The binder covers a surface of the Methylobacterium AlpA family phage regulatory protein made of loops near the N-terminus and neighbouring pieces of helix and strand. Hydrophobic side chains lie there among arginines and exposed backbone.

Target sequence: MSRLAHLNPDLARRCVLGTKDAAAFIGLSVPTLRRMKDRNSIPAPIRLSERRLGWRIGDLSDWLDGRAEGLDWDAVLASRANSNNRNA

Starting design, a 71-residue minibinder: DFNYSKKELAEIMRILKGHSPDEIEQAENLAYLIAQEKDPEVKEFNRKLLAEVFGISEKDAEYLVRVVGEQ

Predicted structure:
């Protein structure tokens, strides 16, 4: 039961991974993840404590989907906002 | 598959009273994932998420994680 496949998608997306597991989730090394974080080219982490960062799984998954479509993270965020604005 | 004692099962059902069988299964799945987490700060964050999503106390969420993780 160590895999996320047993959670429904809405719940899984809200869970957080630490830096090592986040890097593994998206197929990057930890140093590469940190460089991309510093350049704002991946989702911004959540600060779990003074010295610990975490990444929401839903953001990592959306980033991966965007990359497969040739979108950078800013483009992915804009796509989310347009979907929400249909009500406005 | 019930690895719980009778007392543990009763307490789990009390903690998750009002939730559907599907929601109870999801709470168990999340508790199991949290139990496997090695980083205590990631574990704490996700345990609080468990409490928030299922409308239970943090003490009860901690109980769920411990008992489910003892499989």
């Amino acid at each position: 039961m160590s895999r996320l496949a047993h959670l429904n998608p809405d719940l899984a997306r809200r869970c957080v991974l630490g830096t090592k597991d986040a890097a593994a989730f998206i197929g990057l090394s930890v140093p590469t993840l940190r460089r991309m974080k510093d350049r704002n080219s991946i989702p911004a982490p959540i600060r779990l404590s003074e010295r610990r960062l975490g990444w929401r799984i839903g953001d990592l998954s959306d980033w991966l989907d965007g990359r497969a479509e040739g979108l950078d993270w800013d483009a992915v965020l804009a796509s989310r906002a347009n979907s929400n604005n249909r009500n406005a | 598959d019930f690895n719980y004692s009778k007392k543990e099962l009763a307490e789990i059902m009390r903690i998750l009273k009002g939730h559907s069988p599907d929601e109870i299964e999801q709470a168990e799945n999340l508790a199991y994932l949290i139990a496997q987490e090695k980083d205590p700060e990631v574990k704490e964050f996700n345990r609080k998420l468990l409490a928030e999503v299922f409308g239970i106390s943090e003490k009860d969420a901690e109980y769920l994680v411990r008992v489910v993780g003892e499989q």

All structures and binding outcomes here are computed predictions, with nothing measured in the lab. Each variant is built from the best design so far, called the reference, and compared with it. Residues are the binder's unless marked as the target's.

## Asn46 to Val

Problem: Asn46, in helix 3, hydrogen-bonds to the backbone of target Val16. What happens with valine here?

Solution: Predicted binding is far weaker, and the mutation is dropped. No reliable pose emerges, but valine's side chain cannot hydrogen-bond, so the lost backbone link is a likely cause.

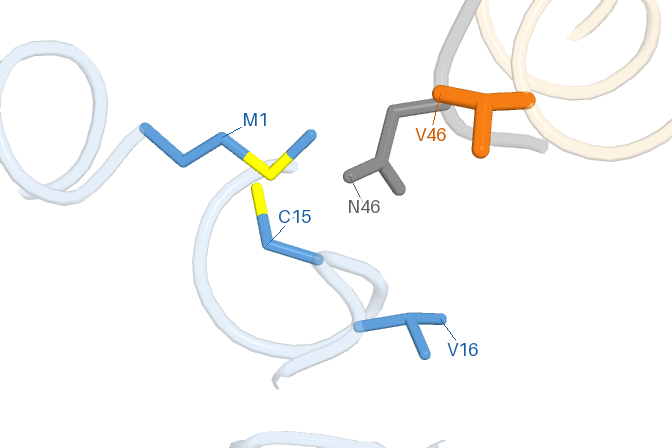
Asn46 to Val, with the old side chain gray, the new one orange, and target residues including Cys15 and Val16 blue. Dashes in these pictures mark polar contacts in a single prediction; only those that persist from model to model count as bonds in the text.

## Val42 to Met, Leu49 to Val

Problem: In helix 3, Val42 touches target Leu17, and Leu49 meets target Arg14 and Cys15. What if the first grows and the second shrinks?

Solution: The variant is predicted to bind worse and is set aside. Met42 adds target Val16, Gly18 and Leu48, and Val49 keeps its partners. Asn29, however, loses its hydrogen bond to target His6, suggesting an unfavorable shift along helix 2.

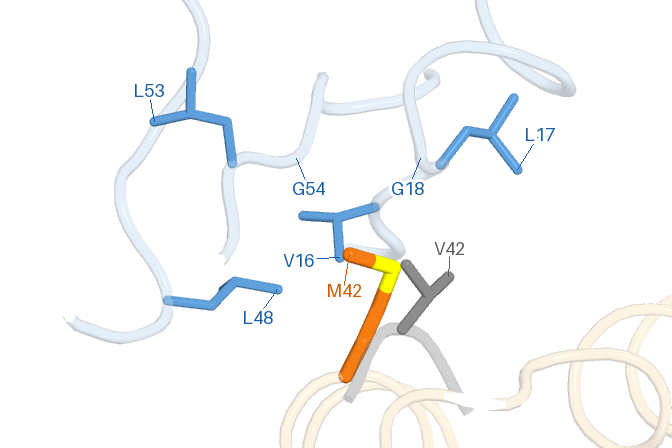
Val42 to Met among target Val16, Leu17, Gly18 and Leu48.

## Leu33 to Tyr

Problem: Leu33, in helix 2, rests against target Leu4. How does tyrosine compare?

Solution: Predicted binding is about the same, so leucine stays. The ring reaches target Cys15 as well, without a clear benefit.

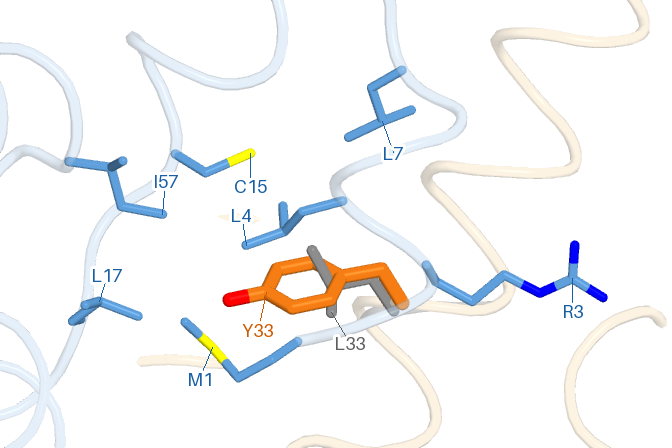
Leu33 to Tyr near target Leu4 and Cys15.

## Leu49 to Gln

Problem: Leu49 lies against target Arg14 and Cys15. What does a polar amide do here?

Solution: Little change in binding is expected, and the reference stands. Gln49 trades that packing for a hydrogen bond to target Arg14, perhaps an even exchange.

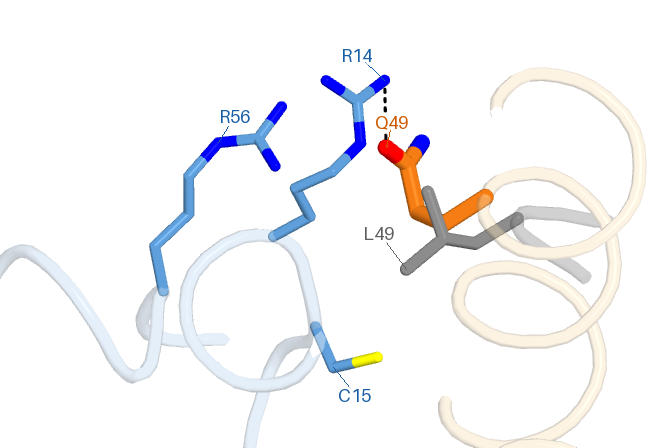
Leu49 to Gln beside target Arg14, Cys15 and Arg56.

## Leu33 to Phe

Problem: What if Leu33, next to target Leu4, becomes a ring without a hydroxyl?

Solution: This variant is predicted to bind more tightly and becomes the reference. Phe33 touches target Ser2, Leu4 and Cys15. Tyrosine also reaches that cysteine, so its hydroxyl may offset the benefit of a ring in this largely nonpolar patch.

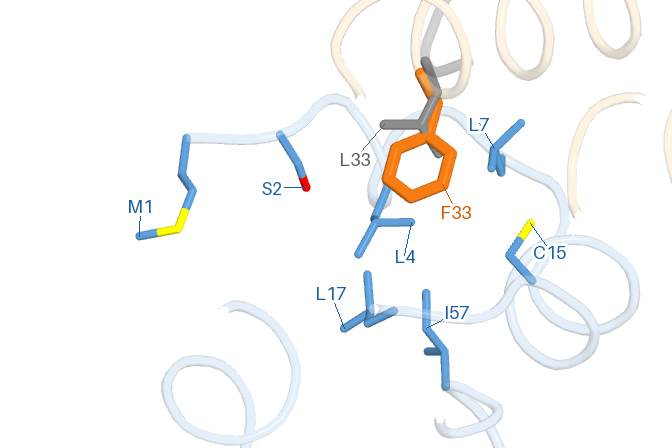
Leu33 to Phe near target Ser2, Leu4 and Cys15.

## Asp39 to Tyr, Val53 to Asp

Problem: Loop residue Asp39 forms a salt bridge with target Arg52, while Val53 in helix 3 touches target Leu11. What follows from removing one charge and adding another?

Solution: The pair is expected to hurt binding and is discarded. Tyr39 only leans on target Arg52, while Asp53 gains a salt bridge to target Arg14. A charge against the hydrophobic target Leu11 may be costly, though neither mutation is tested alone.

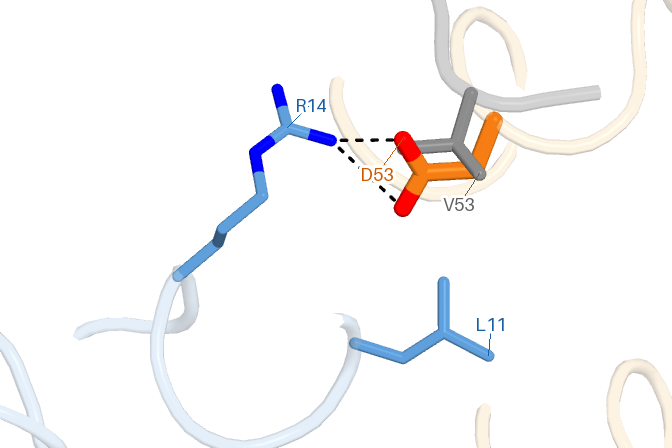
Val53 to Asp beside target Leu11 and Arg14.

## Asn29 to His, Phe33 to Asp

Problem: In this reference, Asn29 in helix 2 touches target Leu7, and Phe33 covers target Ser2, Leu4 and Cys15. How do histidine and aspartate fare?

Solution: Modelled binding is much weaker, so neither is kept. His29 meets target His6, but Asp33 only grazes target Leu7. Losing the ring's packing plausibly outweighs a new salt bridge between Glu37 and target Arg3.

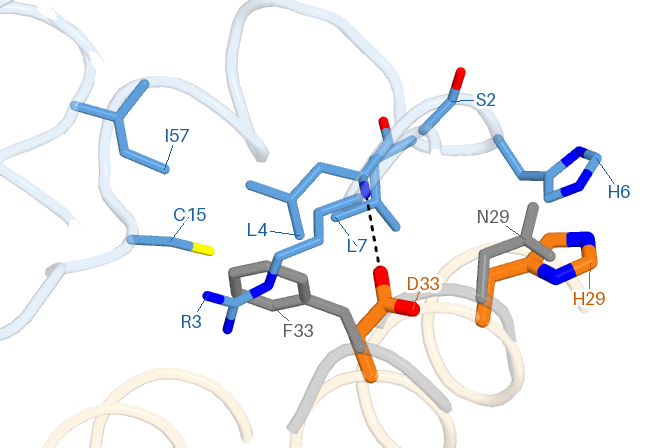
Phe33 to Asp and Asn29 to His near target Leu4, His6 and Leu7.

## Tyr32 to Phe

Problem: Tyr32, in helix 2, lies against target Arg3. Does its hydroxyl matter?

Solution: Predicted binding hardly moves, and tyrosine remains. Phe32 makes the same contact, suggesting that the ring is sufficient.

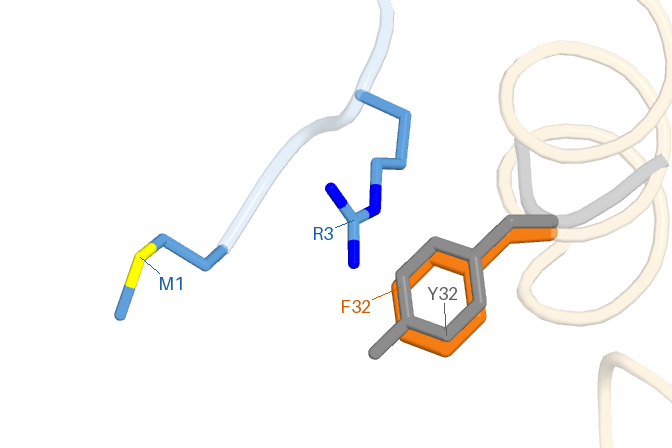
Tyr32 to Phe beside target Met1 and Arg3.

## Phe33 to Asp, Asp39 to Gln

Problem: Phe33 contacts target Ser2, Leu4 and Cys15, and Asp39 pairs with target Arg52. What if the ring becomes an acid and the acid an amide?

Solution: The variant is predicted to bind more weakly and is dropped. Asp33 hydrogen-bonds to target Ser2 and the backbone of target Arg3 and Leu4, while Gln39 replaces the salt bridge with a hydrogen bond. These polar links compete with water and may not repay the lost packing.

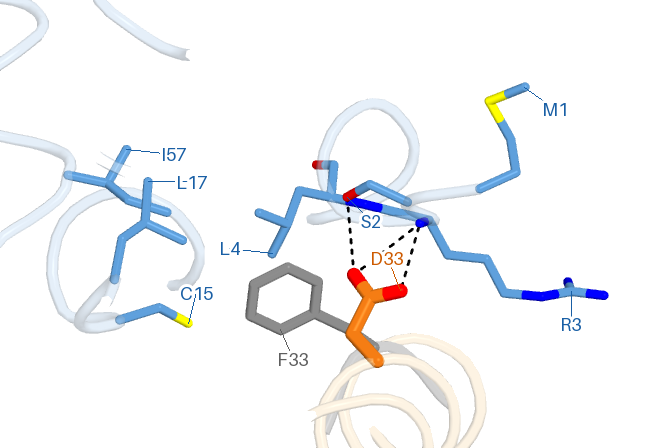
Phe33 to Asp near target Ser2, Arg3 and Leu4.

## Gln26 to Ala, Phe33 to Ile

Problem: Gln26, in helix 2, hydrogen-bonds to the backbone of target His6 and Asn8, while Phe33 sits on target Ser2, Leu4 and Cys15. What do smaller aliphatic side chains do?

Solution: They are expected to hurt greatly, and the reference holds. The binder cannot be placed with confidence. Alanine cannot make glutamine's hydrogen bonds and isoleucine lacks the ring, so either loss or both could be responsible.

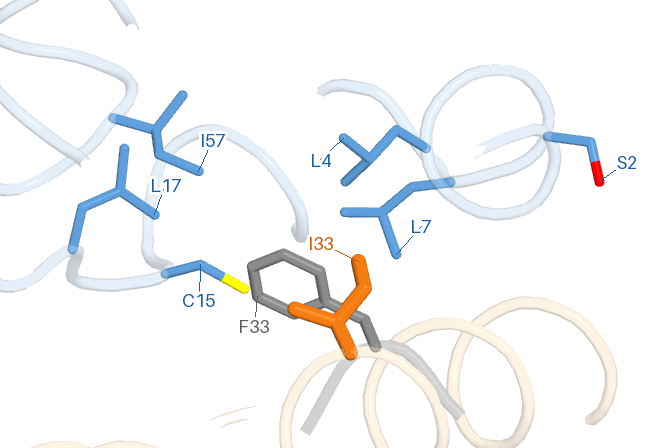
Phe33 to Ile near target Ser2, Leu4 and Cys15.

## Phe45 to Val, Asn46 to Phe

Problem: Phe45, in helix 3, contacts target Val16 and Leu48. Asn46 touches target Cys15 and bonds to the backbone of target Val16. What if the ring moves one position along?

Solution: Predicted binding is far worse, and both mutations are rejected. There is no dependable pose, but as with valine at 46, losing the backbone hydrogen bond is a reasonable suspect. Shrinking position 45 may also contribute.

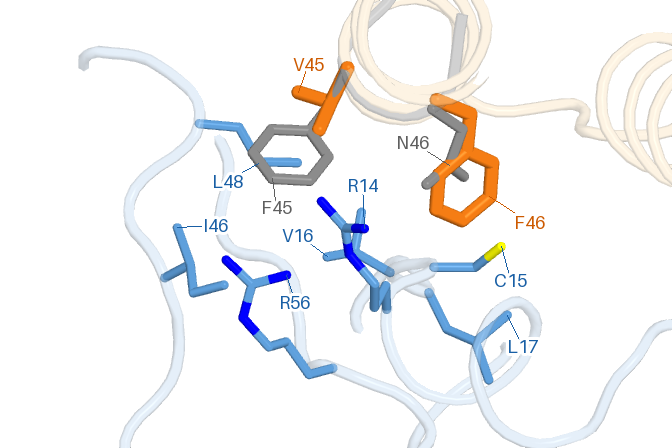
Phe45 to Val and Asn46 to Phe, overlaid on the reference's pose, near target Cys15, Val16 and Leu48.

## Val42 to Asn, Glu52 to Arg

Problem: In helix 3, Val42 sits among target Val16, Leu17 and Leu48, and Glu52 forms a salt bridge with target Arg14. What comes of an amide and a reversed charge?

Solution: The variant is predicted to bind much more weakly and is discarded. Its pose is uncertain. A polar group in a hydrophobic patch and two facing arginines are both plausible penalties.

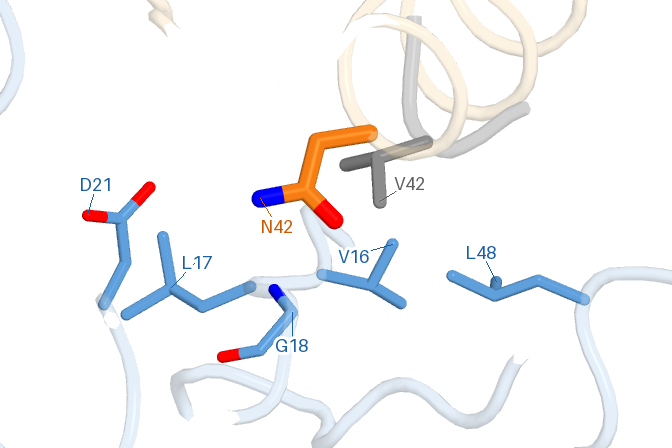
Val42 to Asn among target Val16, Leu17 and Leu48.

## Leu30 to Trp

Problem: Leu30, in helix 2, meets target Leu7 and Leu11. How does a larger hydrophobic residue perform?

Solution: It is expected to hurt badly, so leucine stays. Trp30 adds target Cys15, but Asn46 and Leu49 both lose touch with that residue. The bulky ring may push helix 3 out of position.

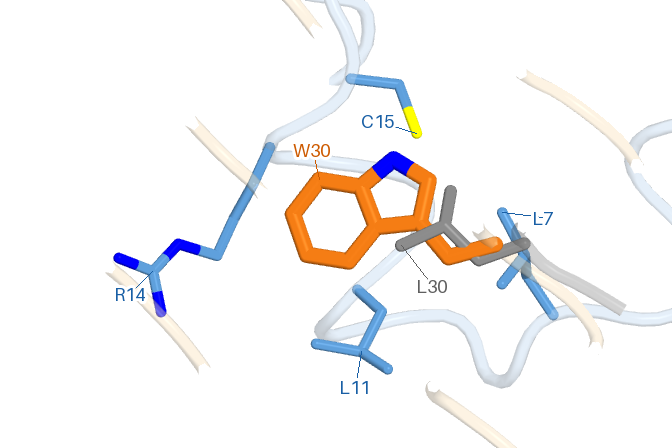
Leu30 to Trp near target Leu7, Leu11 and Cys15.

## Asp1 to Ser, Asp39 to Ile

Problem: Asp1, at the N-terminus, has no lasting target contact, while Asp39 makes its salt bridge with target Arg52. What if both acids go?

Solution: The variant is predicted to bind better and becomes the reference. Ser1 still has no steady partner, and Ile39 rests on target Arg52. Isoleucine may suit the arginine's carbon chain while Glu41 still pairs with its charge, but the contacts do not settle which mutation helps.

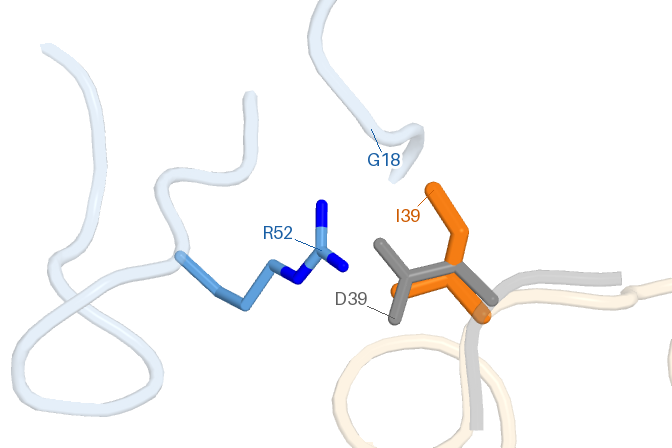
Asp39 to Ile near target Gly18 and Arg52.

## Glu41 to Tyr, Leu49 to Phe

Problem: Glu41, in helix 3, touches target Leu48, hydrogen-bonds to target Ser49 and pairs with target Arg52. Leu49 contacts target Arg14 and Cys15. How do two aromatic rings compare?

Solution: Weaker binding is predicted, and neither is kept. Phe49 adds target Leu11, but Tyr41 gives up the hydrogen bond and salt bridge, and Ile39 loses target Arg52. Those losses probably exceed the gain.

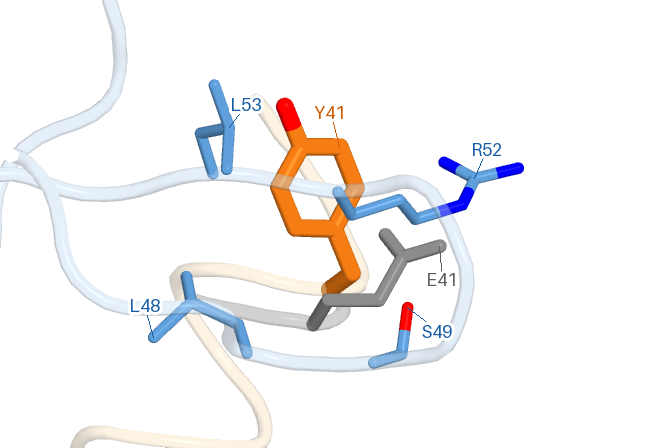
Glu41 to Tyr beside target Leu48, Ser49 and Arg52.

## Glu41 to Asp, Phe45 to Tyr

Problem: Glu41 bonds with target Ser49 and Arg52, and Phe45 covers target Val16 and Leu48. What if the acid shortens and the ring gains a hydroxyl?

Solution: Modelled binding is essentially unchanged, so the reference stands. Tyr45 keeps the ring's contacts. Asp41 loses the salt bridge but still touches target Arg52 and hydrogen-bonds to target Ser49, which may be enough.

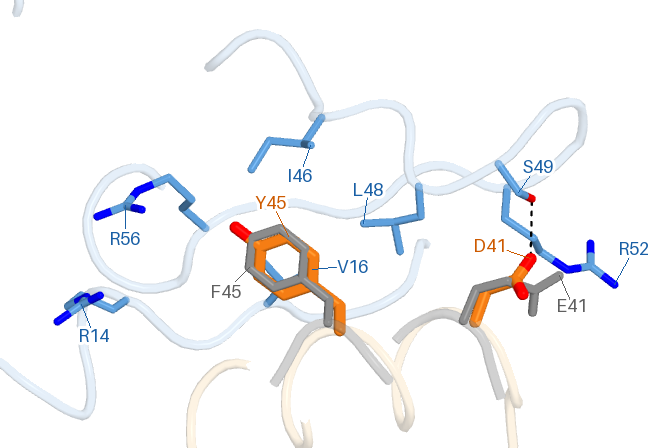
Phe45 to Tyr and Glu41 to Asp near target Val16, Leu48, Ser49 and Arg52.

## Asn29 to Phe, Gln36 to Asp

Problem: In helix 2, Asn29 now touches target His6 and hydrogen-bonds to its backbone, while Gln36 lies against target Arg3. What do a ring and an acid bring?

Solution: The pair is predicted to bind more tightly and is carried forward. Phe29 trades the hydrogen bond for packing across target His6 and Leu7. Asp36 forms a salt bridge with target Arg3, which also gains a hydrogen bond to the backbone of Tyr32. Both packing and charge pairing may contribute.

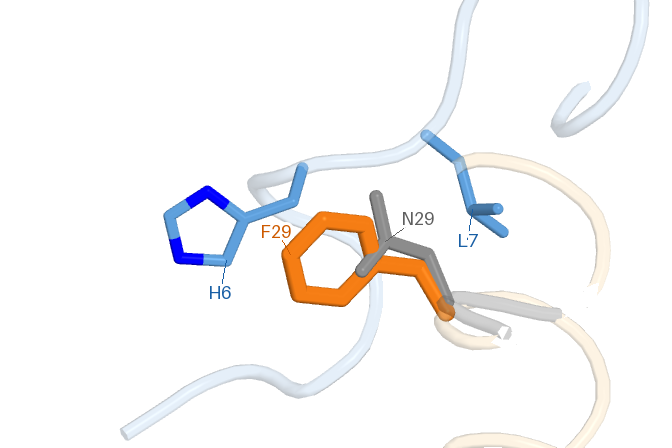
Asn29 to Phe beside target His6 and Leu7.

## Phe54 to Val

Problem: Phe54, in helix 3, touches target Leu11. What happens with a smaller hydrophobic residue?

Solution: Predicted binding is far weaker, and phenylalanine stays. Val54 makes no consistent target contact, probably because it is too short to reach.

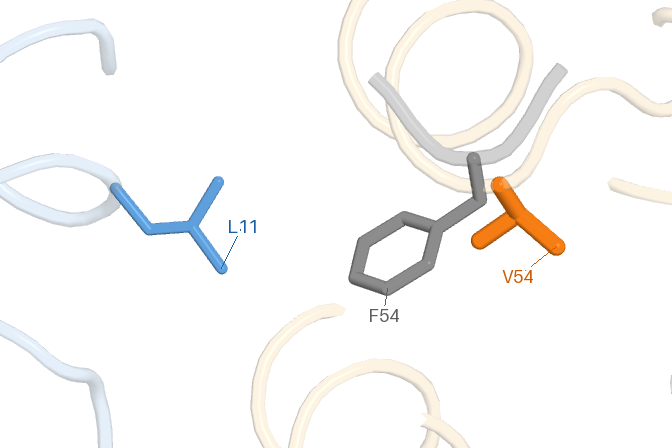
Phe54 to Val beside target Leu11.

## What this target wants

The best design carries Asp1 to Ser, Asn29 to Phe, Leu33 to Phe, Gln36 to Asp and Asp39 to Ile. It is predicted to bind far better than the start, with a confidently modelled interface.

Final sequence: SFNYSKKELAEIMRILKGHSPDEIEQAEFLAYFIADEKIPEVKEFNRKLLAEVFGISEKDAEYLVRVVGEQ

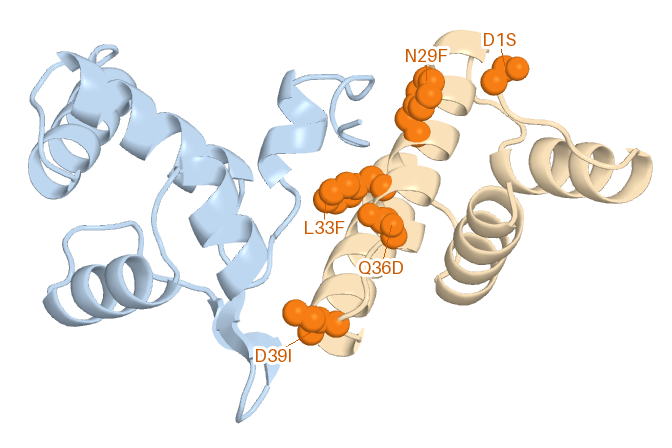
The final complex, with the target pale blue, the binder pale orange, and side chains that differ from the start as orange spheres.

The predictions favor hydrophobic side chains of suitable size: Phe33 against target Leu4 and Cys15, and Leu30 and Phe54 against target Leu11. They also favor amides that hydrogen-bond to the target's backbone, most clearly Asn46 and probably Gln26.

Paired mutations give less direct support for Phe29 with Asp36, for nonpolar residues at 39, 42 and 53, for a ring at 45, and for acids at 41 and 52 facing target Arg52 and Arg14. Position 32 accepts tyrosine or phenylalanine, and 49 accepts leucine or glutamine.

The predictions argue against aspartate at 33, tryptophan at 30, valine at 54 and hydrophobic replacements for Asn46. They also suggest checking what each new contact displaces, since a side chain can reach more of the target while the design's predicted binding falls.